The target is an ABM domain-containing protein from Lactobacillales.

Target sequence: MIIVNAKFYIKEDKKSQFLKEIEGLISASKKDEGCLEYSLYESTDNQLEFVMIENWESQEAIEKHNTNPLLLAFAKNLSTYSSKKPVLQIAETK

Starting minibinder sequence: GLKKIDIEKLTYKQFKDLTDIVVKVQPKAKTYEEALEKFKAKAAELGYGEEVKDMTVKEFIKFANGFVKFYLEFWDKAKEFEELAKQQ

Co-folded model of the target and the binder:
Amino acid sequence: MIIVNAKFYIKEDKKSQFLKEIEGLISASKKDEGCLEYSLYESTDNQLEFVMIENWESQEAIEKHNTNPLLLAFAKNLSTYSSKKPVLQIAETK
Amino acid sequence: GLKKIDIEKLTYKQFKDLTDIVVKVQPKAKTYEEALEKFKAKAAELGYGEEVKDMTVKEFIKFANGFVKFYLEFWDKAKEFEELAKQQ
């Protein structure tokens, strides 16, 4: 199993647009083959910081997910919503 | 084949052409094999026929995976491409 944490740092005036766009991505991603978890969490310490917690069956499942057009569209727009670069952390369970 | 298409070496036009095709064909395809067939046909129409003619499904998935990775990992270059896109 592969765990992906994607941390997002969002501009205050773009928060509503970010949340609306990512809702469609979450819905579509949960239907992608091999997706075990795909949920967005907001930091209690800073309401402009978020983490997407993803669990995938395999690296192949992640590679297929990366062909999802909603993910590509989200990635293209992320810089317009972001106060700084996202941080991705990837780990494999034993 | 796919070795000739390196995302870090693509021009803005090549990058835009190929990403636009991927985004267009993926939602209409029932399988990755179908998506690849449509991708090859449209890429050939734009003059990339030799680069894609022998592309396998695994190579197509890896290539398409690279666009999202590019936007997330090479953010400075991705910002340059998005600024150029707004000028068209």

All structures here are modeled, and every effect on binding is an estimate from those models that no experiment has tested.

Problem: What does E82L, in binder helix 5, do to the starting design, which is the first reference?

Solution: Computed binding goes up, and this mutant becomes the reference. E82 only grazes target K76, whereas leucine packs against it. Lysine has a hydrocarbon stem beneath its charged tip, which may make a nonpolar neighbor suitable here. Binder V22 also gains contact with target T67.

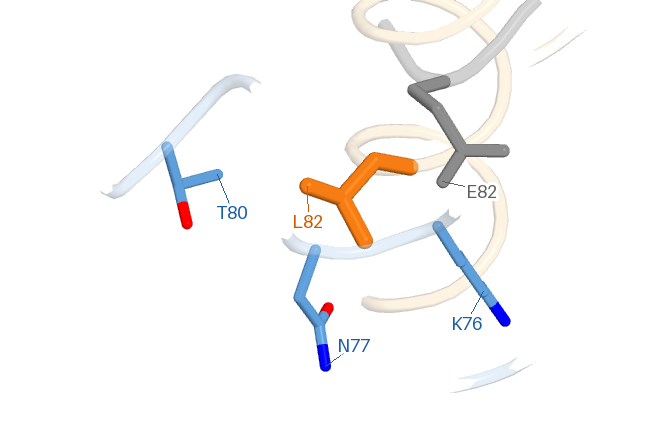
E82L is shown with the old side chain in gray, the new one in orange, and target K76, N77 and T80 in blue. Here and below, any dashes link polar atoms that lie close in one sampled model; a bond that most other predictions lack is treated as absent in the text.

Problem: How does the binder fare with V22K in helix 1 and Y71T in helix 4?

Solution: It ranks far worse. In the reference, V22 rests on target T67 and Y71 on target A75 and K76, but the mutant cannot be placed reliably on the target. Lost hydrophobic packing is a plausible cause, though neither replacement can be blamed alone.

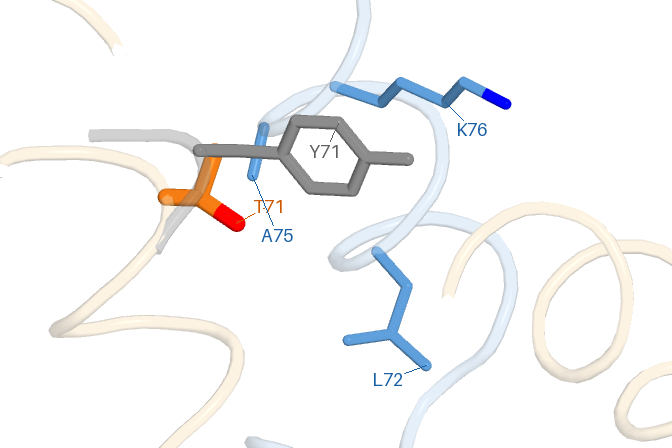
Y71T is shown with target L72, A75 and K76.

Problem: What follows from A85K in binder helix 5?

Solution: Computed binding falls sharply. Alanine lightly brushes target K76, while the lysine finds no lasting partner. Repulsion between positive charges may shift the binder, whose V22, Y32 and V68 lose their respective contacts with target T67, E63 and L71, even as binder D20 gains a salt bridge to target K76.

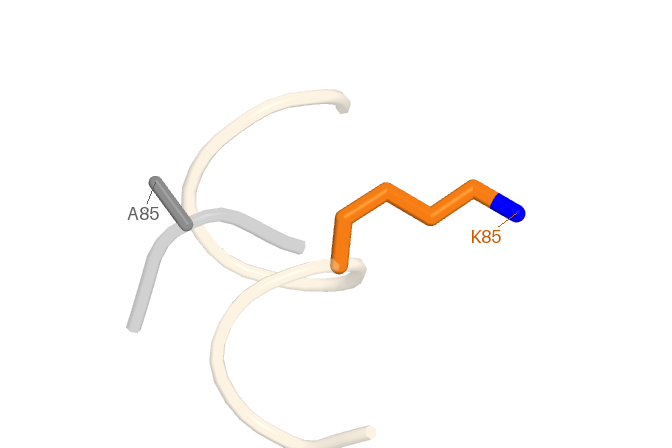
A85K is shown with the old binder laid onto the new pose and no target residue near enough to draw.

Problem: How does A64F, in binder helix 4, compare with the reference?

Solution: The mutant is expected to be a weaker binder. Alanine just reaches target N66 and T67. Phenylalanine packs against T67, but binder Y32 trades its hydrogen bond to target E63 for one to the backbone of target K64, and binder L72 leaves target P86. A hydrophobic ring may be a poor match for this polar patch.

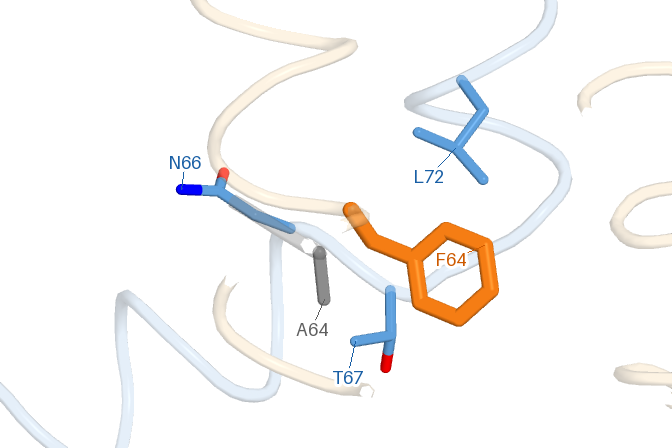
A64F is shown with target N66, T67 and L72.

Problem: What is the effect of E73D in binder helix 4?

Solution: Computed binding goes down. Both residues make a backbone hydrogen bond with target K85, so that contact does not explain the drop. The shorter acid may act indirectly, since binder Y32 loses its bond to target E63 and binder V68 parts from target L71.

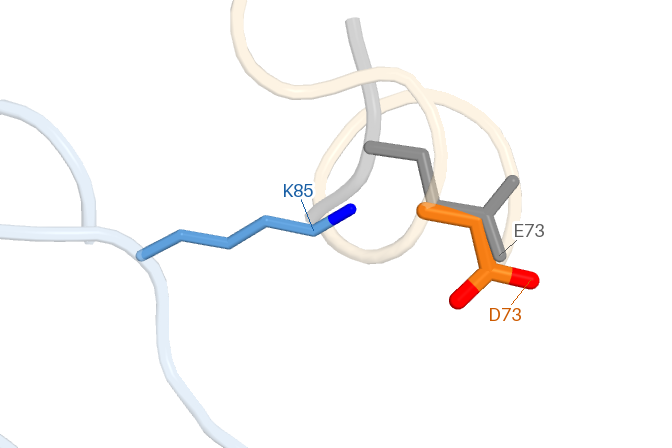
E73D is shown with target K85.

Problem: Where does the binder rank with A64R?

Solution: It ranks worse. Arginine reaches beyond alanine to lie against target T67 and hydrogen-bond to the backbone of target E63, while binder Y32 loses its own bond to E63. Confining a long, charged side chain near target K64 may cost more than these contacts return.

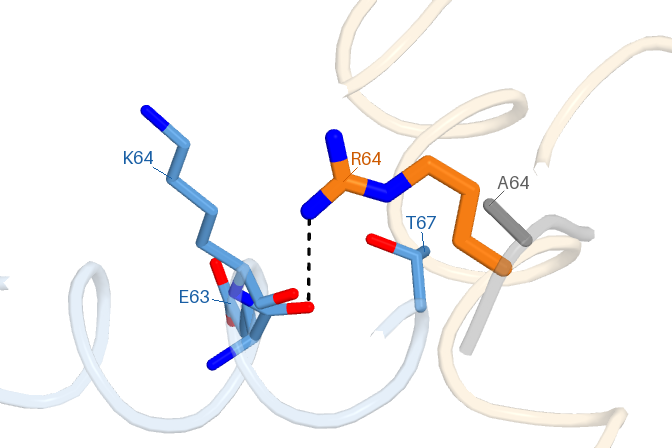
A64R is shown with target E63, K64 and T67.

Problem: What happens with N65T in binder helix 4?

Solution: Weaker binding is predicted. N65 hydrogen-bonds to target N66 and to the backbone of target E63. Threonine still touches both residues but makes neither bond, which suggests that the reach and geometry of the amide matter.

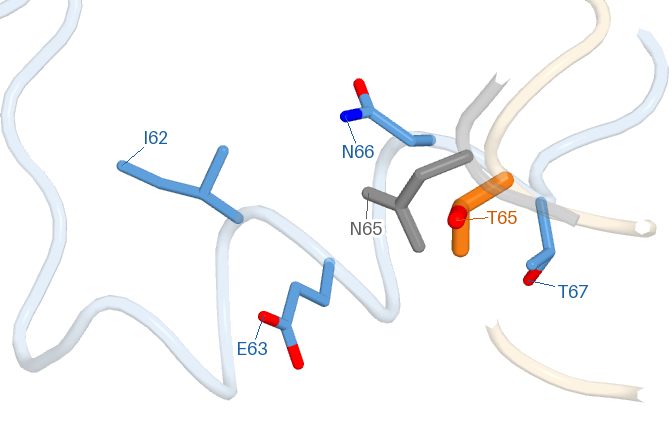
N65T is shown with target I62, E63, N66 and T67.

Problem: How does the binder respond to A64Q?

Solution: Computed binding rises, and A64Q joins E82L in the reference. Glutamine packs against target T67, and binder Y32 exchanges its bond to target E63 for one to T67 while settling on target K64. Phenylalanine and arginine also reach T67, so the advantage may lie in being polar yet uncharged.

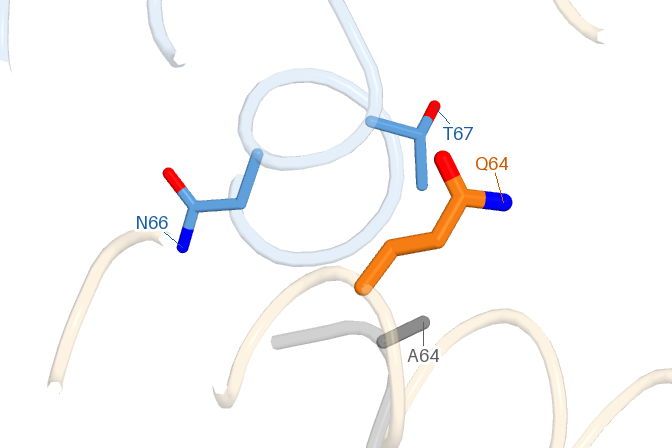
A64Q is shown with target N66 and T67.

Problem: What does P27G do in binder helix 1?

Solution: The mutant ranks better and becomes the reference. Glycine gives up most of proline's contact with target P69, but binder Q26 moves from target T67 onto P69. Removing the rigid proline may let this stretch of helix settle more comfortably.

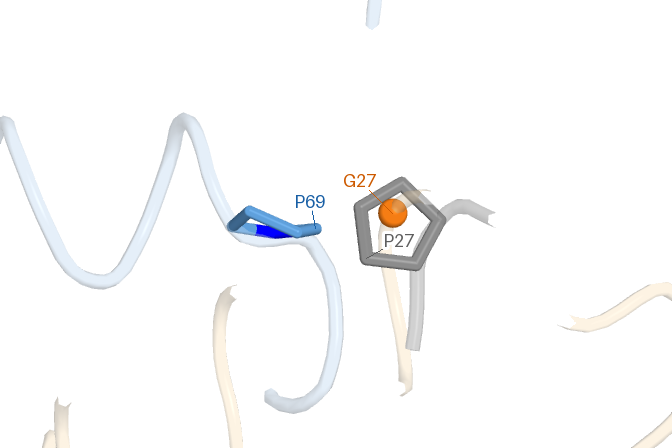
P27G is shown with target P69.

Problem: What comes of Y32L in binder helix 2?

Solution: This mutant is expected to bind more weakly. Tyrosine lies against target K64 and T67 and hydrogen-bonds to T67, whereas leucine keeps only the T67 packing. The ring and its hydroxyl probably serve better, even though binder Q26 picks up a bond to the backbone of target T67.

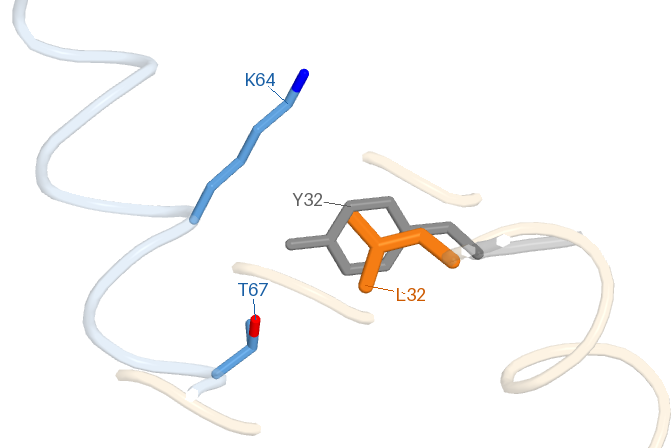
Y32L is shown with target K64 and T67.

Problem: How do the binder replacements Y71K and L82Q perform together?

Solution: Computed binding drops steeply. Lysine keeps tyrosine's contacts with target A75 and K76 but loses target L72, as does binder V68. Glutamine swaps leucine's packing on target K76 for a hydrogen bond to target S79. A positive charge beside K76 and less hydrophobic cover could both hurt, but the two replacements are not separated here.

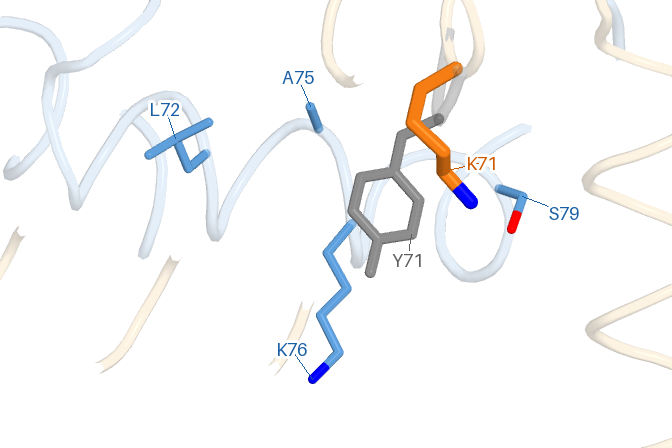
Y71K is shown with target L72, A75, K76 and S79.

Problem: What results from pairing N65H with E73I in binder helix 4?

Solution: The pair ranks far worse. Histidine retains the hydrogen bond to target N66 but lacks asparagine's bond to the backbone of target E63. Isoleucine preserves the backbone bond with target K85 while removing a negative charge near it. Either change could contribute.

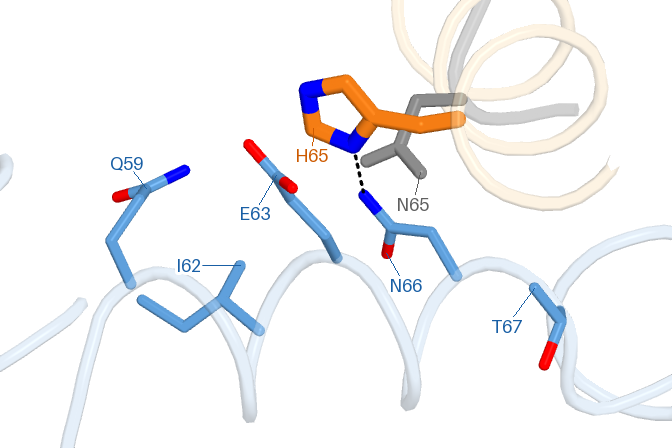
N65H is shown with target Q59, I62, E63, N66 and T67.

Problem: How does V23M, in binder helix 1, affect the ranking?

Solution: It stays about level, so the reference is kept. Valine only skims target P69 and L72, while the longer methionine packs against target L72 and A73. That added hydrophobic contact brings no clear predicted benefit by itself.

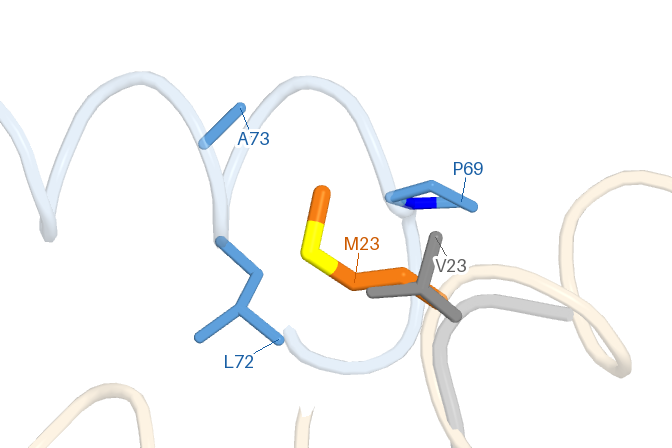
V23M is shown with target P69, L72 and A73.

Problem: What if the binder carries both V23M and Y71L?

Solution: Computed binding is essentially unchanged, and neither replacement is kept. M23 covers target P69, L72 and A73. Leucine holds target A75 and K76 but loses tyrosine's contact with target L72, while binder T19 engages target L72 and K76. The gains and losses may cancel.

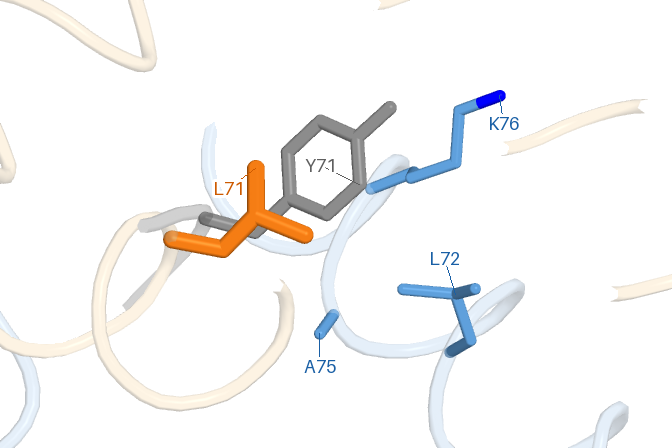
Y71L is shown with target L72, A75 and K76.

Problem: What if the binder combines V23M with L82A?

Solution: A stronger binder is expected, and both replacements enter the reference. M23 again lies on target L72 and A73. Alanine gives up leucine's contact with target K76 and only grazes target S79 and T80. Since V23M alone is neutral, L82A appears to help, at least alongside methionine, though the contacts do not show why.

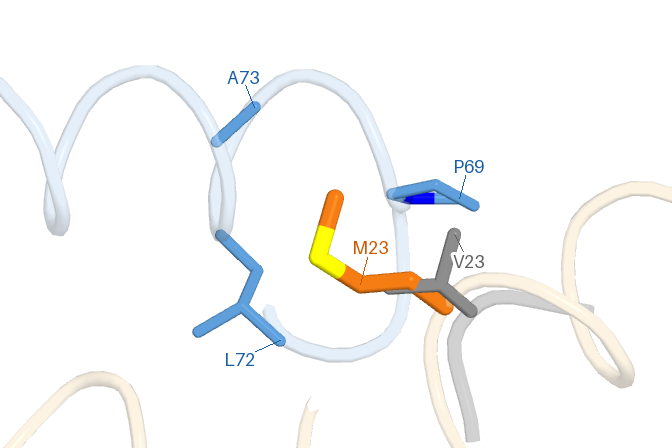
V23M is shown with target P69, L72 and A73.

Problem: How does Y71I, in binder helix 4, compare with this reference?

Solution: It ranks better and is carried forward. Isoleucine keeps target A75 and K76 and releases target L72. Binder T19 takes up contact with that leucine and hydrogen-bonds to target K76, which binder F15 now touches too. A smaller side chain may let helix 1 approach, but Y71L draws in T19 without a gain, so isoleucine's shape or the presence of binder A82 may also matter.

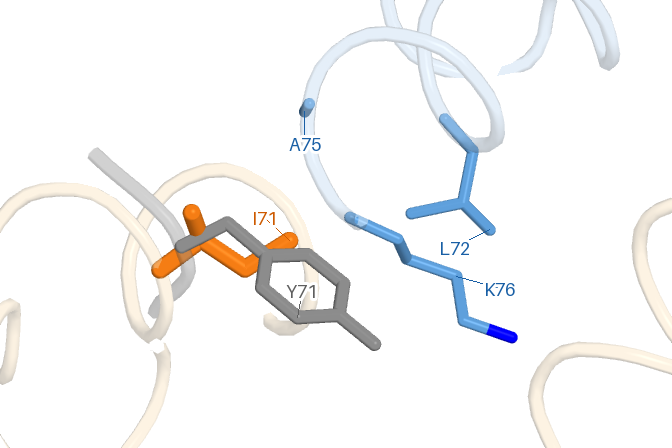
Y71I is shown with target L72, A75 and K76.

Problem: What is the outcome of M23W in binder helix 1?

Solution: Computed binding declines. Methionine in the reference spans target P69, L72, A73 and K76, whereas tryptophan keeps only P69. The bulky, rigid ring probably cannot follow this surface as a flexible chain does.

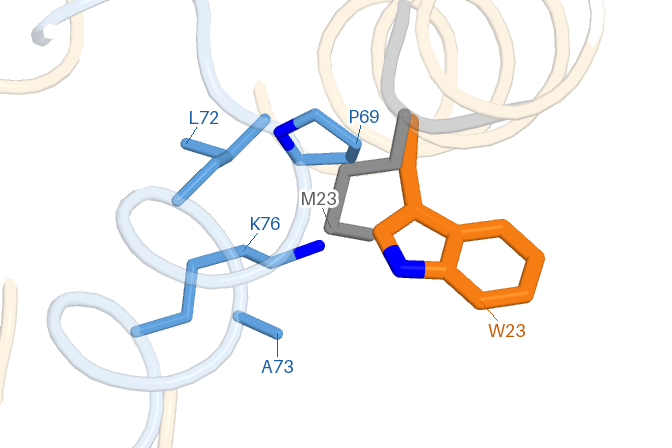
M23W is shown with target P69, L72, A73 and K76.

Problem: Where does Q64M, in binder helix 4, leave the design?

Solution: The mutant ranks far worse. Both side chains rest on target T67, but binder T19, M23 and Y32 lose their packing on target L72, P69 and K64, respectively. Methionine is close to glutamine in size, which suggests that the polar amide helps seat the binder.

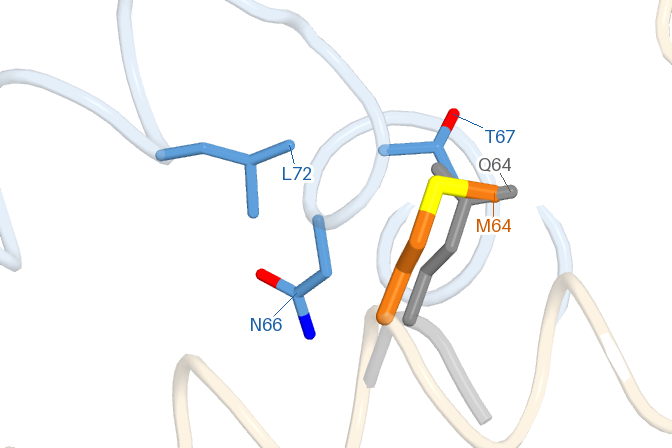
Q64M is shown with target N66, T67 and L72.

The best design overall is the reference reached with Y71I. It differs from the start by V23M, P27G, A64Q, Y71I and E82A, ranks far better, and has a confidently predicted interface.

Final sequence: GLKKIDIEKLTYKQFKDLTDIVMKVQGKAKTYEEALEKFKAKAAELGYGEEVKDMTVKEFIKFQNGFVKFILEFWDKAKEFAELAKQQ

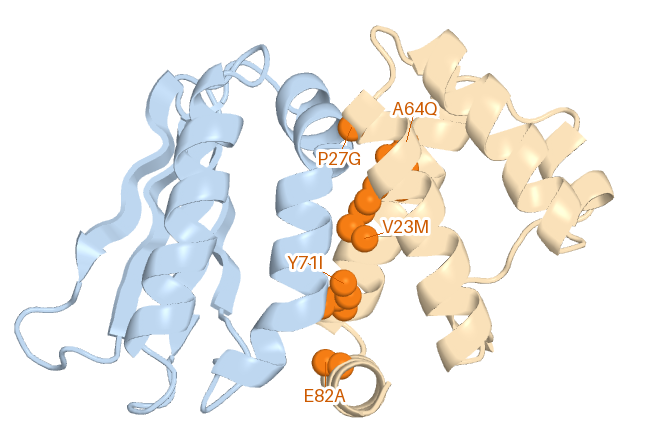
The final complex is shown with the target in pale blue, the binder in pale orange, and side chains that differ from the start as orange spheres.

Against the target's polar patch of E63, K64, N66 and T67, the predictions favor uncharged side chains able to hydrogen-bond: binder Y32, Q64 and N65, with I61 and V68 packing alongside. Across target P69, L72, A73, A75 and K76, they favor medium-sized hydrophobic residues, namely binder M23 and I71. Target K76 is also held by packing from binder F15, a hydrogen bond from T19 and a salt bridge from D20. Binder W75, never varied here, spans target L78, S79, S82, K85 and P86, while binder L72 meets target K85 and L88. At the margins, glycine is favored at binder position 27 and, alongside M23, alanine at 82.

In the binder, the predictions argue against large hydrophobic residues or arginine at 64, tryptophan at 23, aspartate at 73, lysine at 85, and replacements that remove the hydrogen bonds of Y32 or N65. Threonine and lysine at 71 also look risky, although each appears only with a second replacement.